# Fitting a nanobody to the helices and loops of DinB

The binding site on the bacterial damage-inducible protein DinB poses a problem of mixed chemistry. Its helices and neighboring loops set alanine, methionine and proline beside histidine, lysine and arginine. A binder must cover the nonpolar surface while offering partners to any polar groups it shields from water.

Target sequence: MGWCMTTTMSDRFRVWYDYERDCNAKTMTMLESVPRQRRAEPDYPRACAKFAHMVAARWMWLHRLGGIDDRPETRDWVPGDGTVDEIRPHVQRVEAAWSEYLSGVSDDQLARSLEWVGPDGTRRRWAIEELLVQVFGHAWYHRGQIATLVADLGGQAIDTDYIFWSRPEVVG

Starting nanobody sequence: EVQLVESGGGLVQAGGSLRLSCVASGIRVAYFTFAWYRQPPGNERDWVATIDVDRTLYADSVKGRFTVSRDNAKNTLYLQMNSLEPEDTATYYCWDNLLEIWGQGTLVTVSS

A model of the two together, with the target as the first chain:
Amino acid sequence: MGWCMTTTMSDRFRVWYDYERDCNAKTMTMLESVPRQRRAEPDYPRACAKFAHMVAARWMWLHRLGGIDDRPETRDWVPGDGTVDEIRPHVQRVEAAWSEYLSGVSDDQLARSLEWVGPDGTRRRWAIEELLVQVFGHAWYHRGQIATLVADLGGQAIDTDYIFWSRPEVVG
Amino acid sequence: EVQLVESGGGLVQAGGSLRLSCVASGIRVAYFTFAWYRQPPGNERDWVATIDVDRTLYADSVKGRFTVSRDNAKNTLYLQMNSLEPEDTATYYCWDNLLEIWGQGTLVTVSS
């Protein structure tokens, strides 16, 4: 279990990100499980686009957090036509960039605020800790949508629930 | 480099319609959040509408009359403005949420 009284919040996000990487691998596997003859149906590119959106959101937040030293061209952040094969290298790059950022983050940095403009046009400010909860929790939302679409298309939905990854101790 | 270029503004009679376009380069409209803002003469910029990946949001003053959309193949955002009123007179701007980049604006004048 990655949570204890002596574990720092920064350590908790690093552990959460190990879970996120495992989930990304599972998401690609379940998208690839959709039968080839069903991939022309509109829900398949829609499911792939939801996964591409997750990757783009991870780049967007890392850029806002200052975790990217160089400003990569936006075309390098966002997948092309949305196939799994084309999304995969973007997943690899964003995961490496996030691991690098998280390796250096401290609890003092998590307490600092970042300002951004919300979807309703208002300028908002959050602690970076809250932003990380949003970034990683947002993925649960989209993975649920993707799993449902995959199942409806005759693919094999994979359970990405945290409890199965964390493997809580069996007692009694 | 990310650039946003608006077009489609002009003079229109009250009750009329216009469609504004925003052509994006250097960023894909399919995967990011974009918004339309407007600046009435002598006033501050006001939020008009937002398009996210799966949803749209509208300011109360335009809800039911304006529709935001995108054409991913053309990498273009649209603002369809119907039932225009003189209060809609403004310079309309396209805005990118990721880099907070503005287009140059396009002027819409609604005459009574």
């Amino acid at each position: 279990m990655g949570w204890c009284m002596t574990t720092t919040m920064s350590d908790r996000f690093r552990v959460w990100y190990d879970y996120e990487r495992d989930c990304n691998a599972k998401t690609m596997t379940m998208l690839e499980s959709v039968p080839r003859q069903r991939r022309a149906e509109p829900d398949y590119p829609r499911a792939c686009a939801k996964f591409a959106h997750m990757v783009a959101a991870r780049w967007m937040w890392l850029h806002r957090l200052g975790g990217i030293d160089d400003r990569p061209e936006t075309r390098d952040w966002v997948p092309g036509d949305g196939t799994v094969d084309e999304i995969r290298p973007h997943v690899q790059r964003v995961e490496a960039a996030w691991s690098e950022y998280l390796s250096g983050v401290s609890d003092d940095q998590l307490a600092r605020s970042l300002e951004w403009v919300g979807p309703d046009g208002t300028r908002r400010r959050w602690a970076i800790e809250e932003l990380l909860v949003q970034v990683f929790g947002h993925a649960w939302y989209h993975r649920g949508q993707i799993a449902t679409l995959v199942a409806d298309l005759g693919g094999q939905a994979i359970d990405t629930d945290y409890i199965f990854w964390s493997r809580p101790e069996v007692v009694g | 480099e990310v650039q946003l270029v608006e077009s489609g503004g002009g003079l229109v009679q009250a009750g009329g319609s216009l469609r504004l376009s925003c052509v994006a380069s250097g960023i894909r409209v399919a995967y990011f959040t974009f918004a339309w803002y407007r600046q009435p003469p002598g006033n501050e910029r006001d939020w008009v509408a937002t398009i996210d990946v799966d949803r749209t949001l509208y300011a109360d003053s335009v809800k039911g009359r304006f529709t935001v959309s995108r054409d991913n193949a053309k990498n273009t955002l649209y603002l369809q403005m119907n039932s225009l009123e003189p209060e809609d007179t403004a310079t309309y701007y396209c805005w990118d949420n990721l880099l907070e980049i503005w287009g140059q604006g396009t002027l819409v004048t609604v005459s009574s």

All structures and outcomes here come from computational predictions assessed at the interface, not from measurement. Residues are numbered sequentially along each chain, rather than by an antibody scheme. Each candidate is made from the parent, the best design so far, and its substitutions are carried forward only if it outranks that parent.

## 1. Y31N and V53T

Binder Y31, in CDR1, lies against target A52, V78 and P79 and hydrogen-bonds to the G80 backbone, while V53, in CDR2, meets target H53. The predicted effect of Y31N with V53T on binding is strongly unfavorable. No reliable pose emerges, so lost nonpolar packing is only a possible explanation.

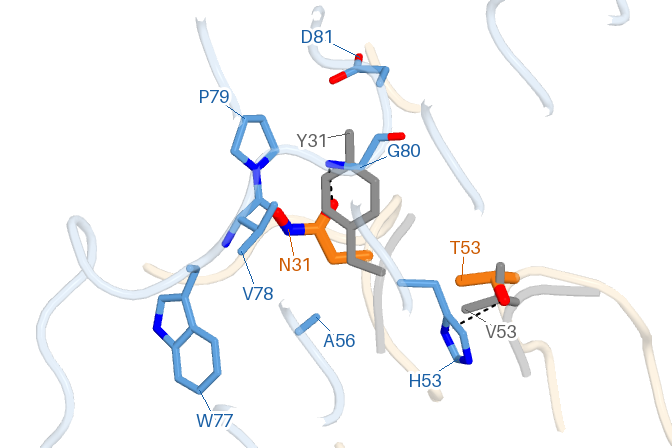
Y31N and V53T, with old side chains in gray and new in orange, near target H53, V78, P79 and G80 in blue. Dashes in these pictures mark polar contacts in a single prediction; the text follows the consensus of the predictions, so the two can differ.

## 2. V53I, D54S and R55G

In the binder, V53 touches target H53, D54 forms a salt bridge with target K50, and R55 has no steady partner. If V53I, D54S and R55G are made, the parent is expected to remain the better binder. The candidate cannot be placed with confidence, though removing the charge opposite K50 is a plausible cost.

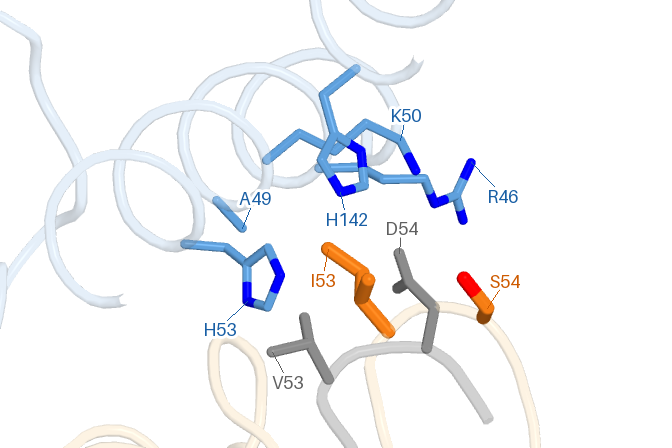
V53I and D54S near target K50, H53 and H142.

## 3. Y31R and R55Q

Y31R replaces the ring lying against target A52, V78 and P79, and R55Q alters an unengaged residue. The change seems to hurt predicted binding badly. The pose is again uncertain; arginine may be a poor match for that nonpolar patch.

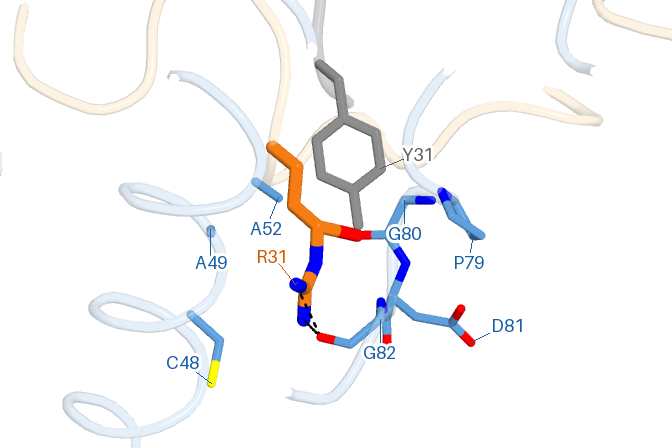
Y31R near target A52, P79 and G80.

## 4. T33D, V53I and N97L

Binder T33 has no steady contact, V53 meets target H53, and N97, in CDR3, hydrogen-bonds to target R64 through both backbone and side chain. Carrying T33D, V53I and N97L, the nanobody is predicted to bind more strongly, and it becomes the parent.

I53 now reaches target K50 as well as H53, which D33 only grazes. L97 keeps the backbone bond and rests on target P119. Nearby contacts rearrange, with binder L98 trading target W77 for A57 and binder W95 leaving target V117. Added nonpolar packing probably contributes, but no substitution can be credited alone.

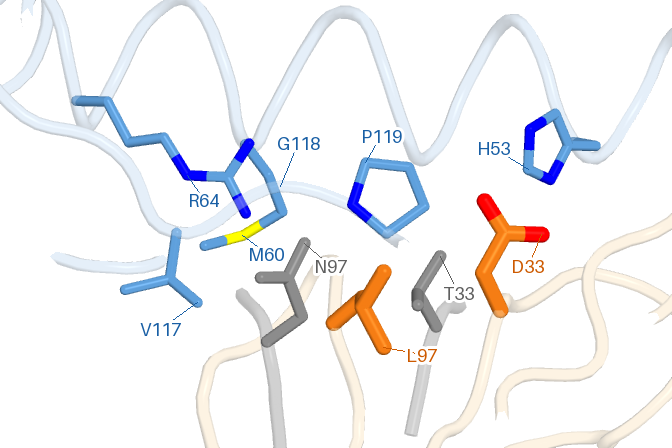
N97L and T33D near target H53, R64 and P119.

## 5. Y31I and R55S

In this parent, Y31 contacts target A49, A52 and V78 and hydrogen-bonds to H53 and the G82 backbone, while binder R55 remains unengaged. The computed effect of Y31I with R55S on binding is favorable, and both are kept.

I31 sits against target A52 and H53, retaining its backbone bond to H53. S55 finds no partner, but binder D54 gains a hydrogen bond to target Y141. A compact side chain may suit this helix, or removing arginine may help the neighboring aspartate settle.

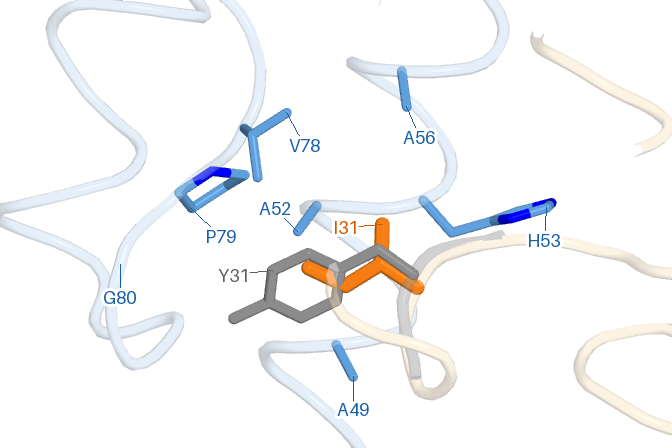
Y31I near target A49, A52 and H53.

## 6. D54Y, L57G and L97V

Binder D54 pairs with target K50 and hydrogen-bonds to Y141 and Q145. L57 covers target P119 and D120, and L97 engages target R64 and P119. With D54Y, L57G and L97V made, the parent is predicted to be much the better binder.

Y54 keeps only packing against target Y141, G57 loses contact, and V97 merely brushes target R64 and V117. Losing polar bonds and proline coverage together probably explains the large drop.

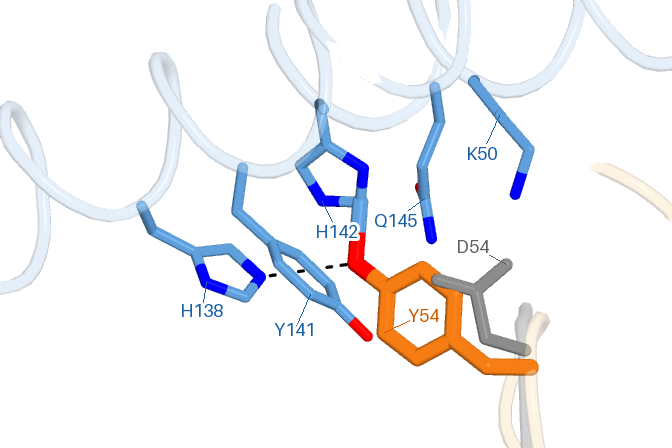
D54Y near target K50, Y141 and Q145.

## 7. V29I, D52T and L98I

Binder V29 and D52 have no steady contacts, while L98 leans on target M60. The combination of V29I, D52T and L98I seems to help modelled binding, and this candidate becomes the parent.

I98 keeps the methionine contact and adds a backbone hydrogen bond to target R64, while binder I53 gains target H142. I29 and T52 remain unengaged. The loops may be better seated, though the contacts do not reveal which substitution is responsible.

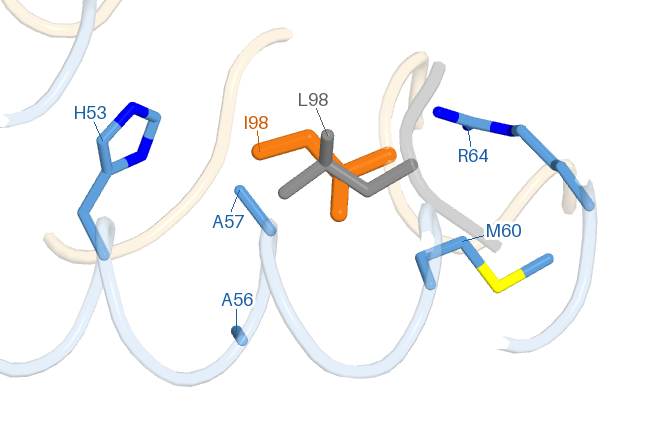
L98I near target A57, M60 and R64.

## 8. I31W, D33Q and I53T

Binder I31 lies against target A52 and H53, D33 grazes target H53, and I53 spans target K50, H53 and H142. Carrying I31W, D33Q and I53T, the nanobody is predicted to bind more weakly than the parent.

W31 spreads across target A49, A52, V78, P79 and G82, and Q33 meets target H53, but T53 retains only that histidine. The wider footprint at binder position 31 may fail to repay the packing lost at 53.

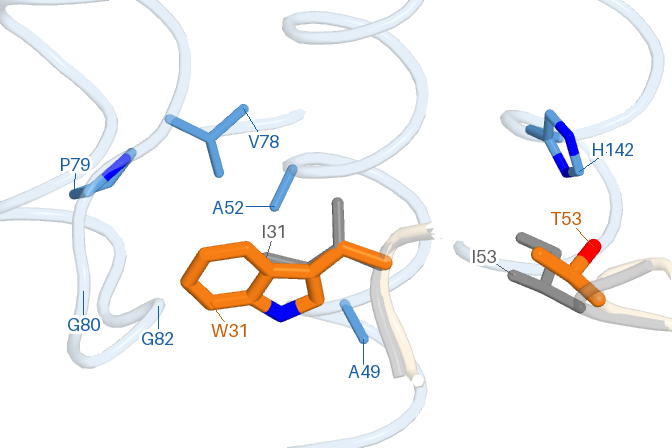
I31W and I53T near target A52, V78, P79 and H142.

## 9. I53S, L97G and E100F

Binder I53 spans target K50, H53 and H142, L97 engages target R64 and P119, and E100 forms a salt bridge with that arginine. The predicted effect of I53S, L97G and E100F on binding is strongly unfavorable.

All the new residues make only glancing contacts, and binder L99 loses its backbone bond to target R71. Serine and glycine presumably leave gaps, and phenylalanine cannot replace a charge pair.

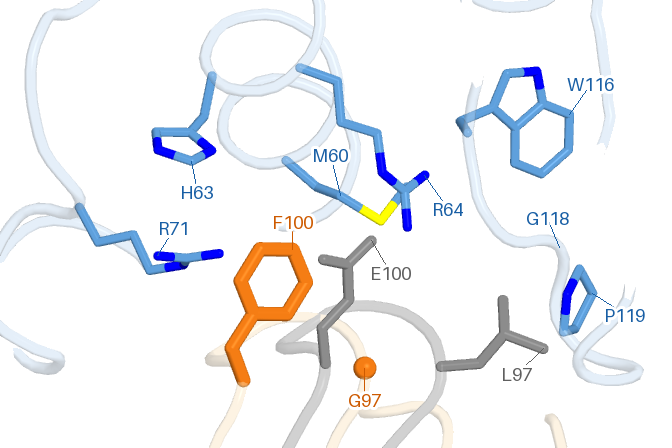
E100F and L97G near target H63, R64 and P119.

## 10. I31V, I53M and I98V

Binder I31 meets target A52 and H53, I53 meets target K50, H53 and H142, and I98 meets target M60 and R64. If I31V, I53M and I98V are made, the parent is expected to be roughly matched as a binder, so it stays.

V31 adds target A49, M53 exchanges target H142 for A49, and V98 adds target A56. The backbone bonds persist, suggesting that these positions tolerate modest reshaping while they remain nonpolar.

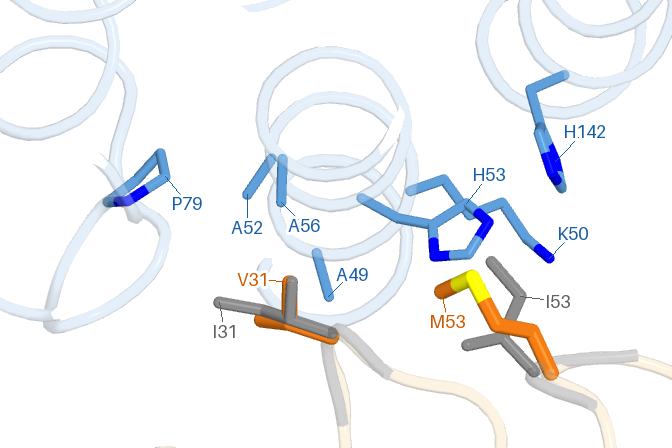
I31V and I53M near target A49, K50, A52 and H53.

## 11. D54I and L57I

Binder D54 bonds with target K50, Y141 and Q145, while L57 now only skims target P119 and D120. The change to D54I and L57I seems to hurt predicted binding.

I54 lies against target Y141 and H142, and I57 sits more firmly on target P119 and D120. However, the aspartate's polar bonds disappear, as does the bond from binder L97 to target R64. Extra packing apparently does not compensate.

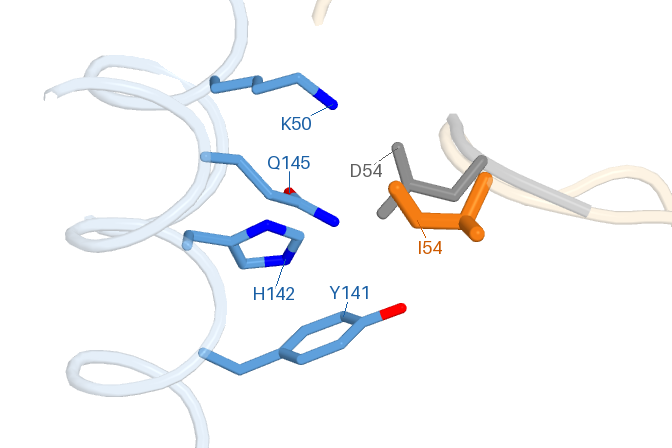
D54I near target K50, Y141, H142 and Q145.

## 12. F32Y, T50W and L99D

Binder F32 rests on target A56, T50 hydrogen-bonds to the backbone of target P119, and L99 contacts target W77 while its backbone bonds to R71. Carrying F32Y, T50W and L99D, the nanobody is predicted to be a far weaker binder.

The pose shifts. W50 touches target P119 without the hydrogen bond, while Y32 and D99 make only marginal contacts. Binder Y37 gains bonds to the backbone of target P119 and D120, but added bulk and a charge replacing leucine probably cost more.

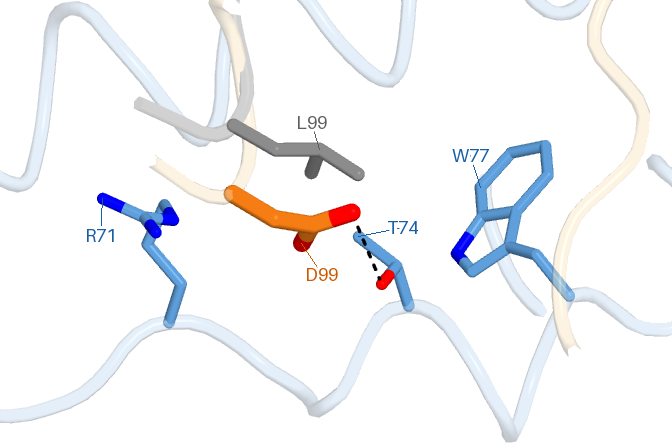
L99D near target R71, T74 and W77.

## 13. I53Y and D54F

Binder I53 fits against target K50, H53 and H142, beside the bonds from D54 to target K50, Y141 and Q145. The computed effect of I53Y with D54F on binding is strongly unfavorable.

Y53 retains only target K50, and F54 meets target Y141 and H142 without polar bonds. Adjacent rings seem a poor replacement for a branched hydrocarbon beside a carboxylate.

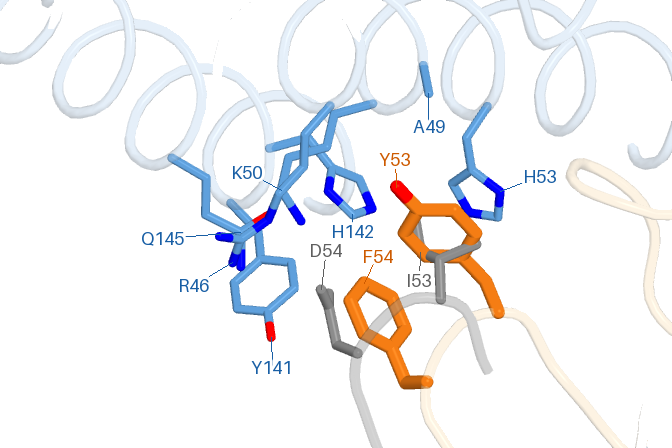
D54F and I53Y near target K50, H53, Y141 and H142.

## 14. L57Y, L97F and I98D

Binder L57 skims target P119 and D120, L97 covers target P119, and I98 covers target M60. If L57Y, L97F and I98D are made, the parent is predicted to remain the better binder.

Y57 meets target P119, and F97 extends along target W116 to P119. Backbone bonds to target R64 survive, but D98 loses the methionine contact. Placing a charge beside that nonpolar side chain may outweigh the aromatic gains.

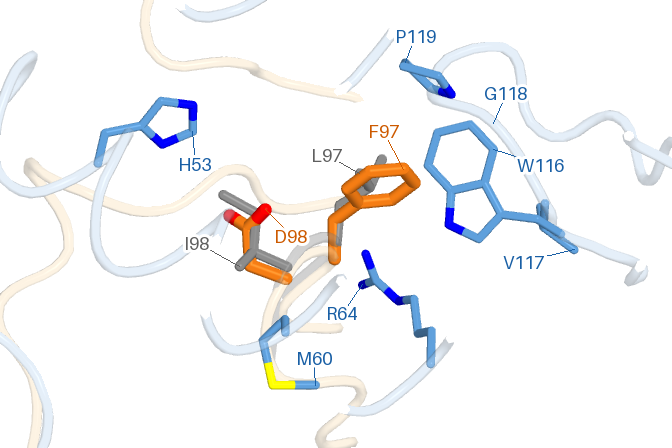
L97F and I98D near target M60, R64, W116 and P119.

## 15. I31V, D54G and L99E

Binder I31 touches target A52 and H53, D54 bonds with target K50, Y141 and Q145, and L99 engages target R71 and W77. Together, I31V, D54G and L99E seem to hurt modelled binding severely.

G54 loses contact, E99 moves to target T74, and binder L97 loses its bond to target R64. V31 preserves the old contacts and was tolerated in candidate 10, so the other substitutions are the likelier causes.

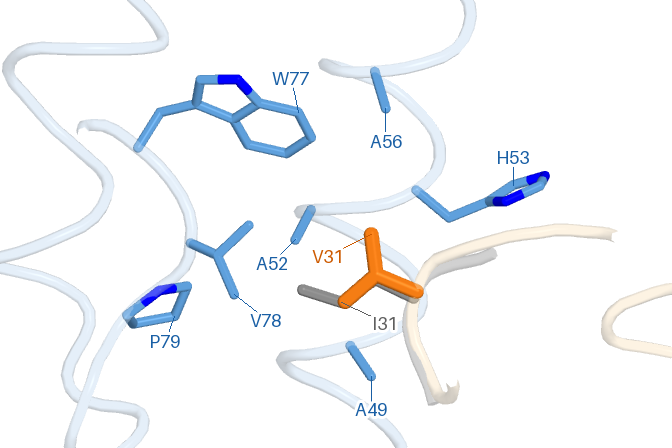
I31V near target A49, A52 and H53.

## 16. R28N, D54G and I101Q

Binder R28 grazes target G80 to G82, I101 grazes target R71, and D54 bonds with target K50, Y141 and Q145. Carrying R28N, D54G and I101Q, the nanobody is expected to bind more weakly than the parent.

N28 stays peripheral, Q101 has no steady partner, and G54 only brushes target Y141. Loss of the aspartate's bonds is the most evident explanation.

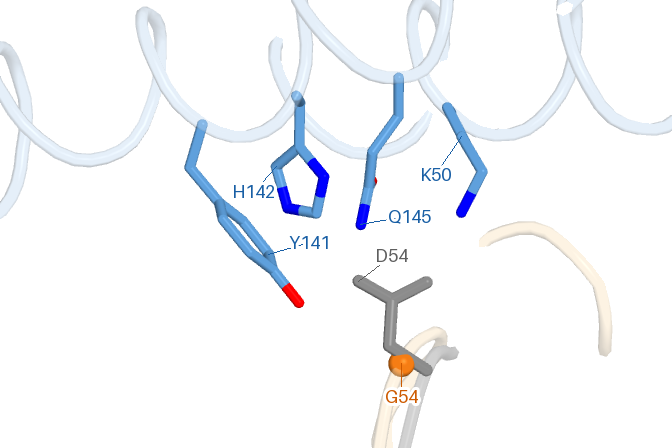
D54G near target K50, Y141 and Q145.

## 17. L57F, L97K and I98T

Binder L57 lightly touches target P119 and D120, while L97 and I98 cover target P119 and M60, respectively. The predicted effect of L57F, L97K and I98T on binding is unfavorable.

F57 and K97 both contact the proline, and K97 adds a hydrogen bond to the backbone of target V117. T98 keeps its backbone bond to target R64 but loses M60. As in candidate 14, uncovering the methionine may be the cost.

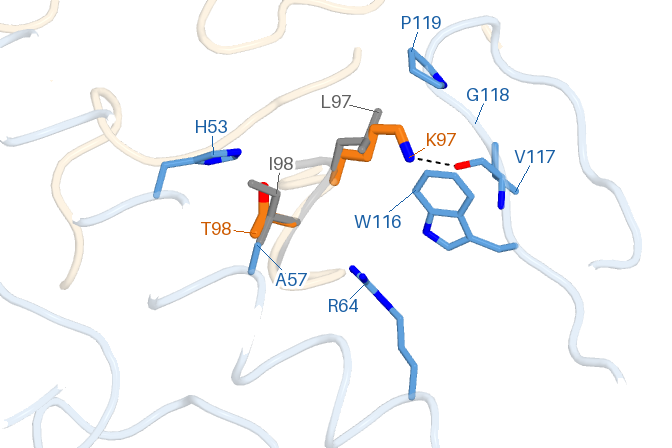
L97K and I98T near target R64, V117 and P119.

## What DinB asks of a binder

Candidate 7 is the best design overall and is predicted to bind far better than the start. It carries V29I, Y31I, T33D, D52T, V53I, R55S, N97L and L98I.

Final sequence: EVQLVESGGGLVQAGGSLRLSCVASGIRIAIFDFAWYRQPPGNERDWVATITIDSTLYADSVKGRFTVSRDNAKNTLYLQMNSLEPEDTATYYCWDLILEIWGQGTLVTVSS

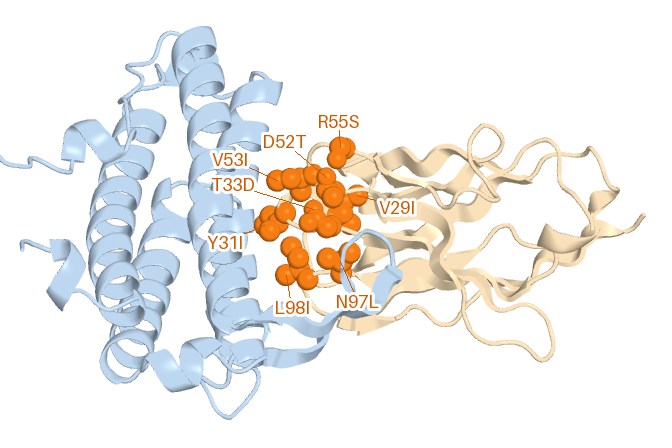
The final complex, with the target pale blue, the binder pale orange and side chains that differ from the start as orange spheres.

The predictions favor medium-sized aliphatic side chains at binder position 31 against target A52 and H53, at 53 against target K50, H53 and H142, and at 98 against target M60. Isoleucine serves at each, and valine, methionine and valine, respectively, do about as well together. Leucine suits binder positions 97 and 99, covering target P119 and W77.

The favored polar contacts flank this packing. Binder D54 engages target K50, Y141 and Q145, and every candidate replacing it fares worse. Binder E100 pairs with target R64, while the CDR3 backbone bonds to target R64 and R71. Binder F32 rests on target A56, and binder W47 and T50 hold the target's P119 loop.

The predictions disfavor removing the acids at 54 and 100, putting polar side chains at 31, 53, 98 or 99, shrinking 97, and adding aromatic bulk at the expense of existing contacts. Because substitutions always come in groups, each of these positional preferences remains an inference.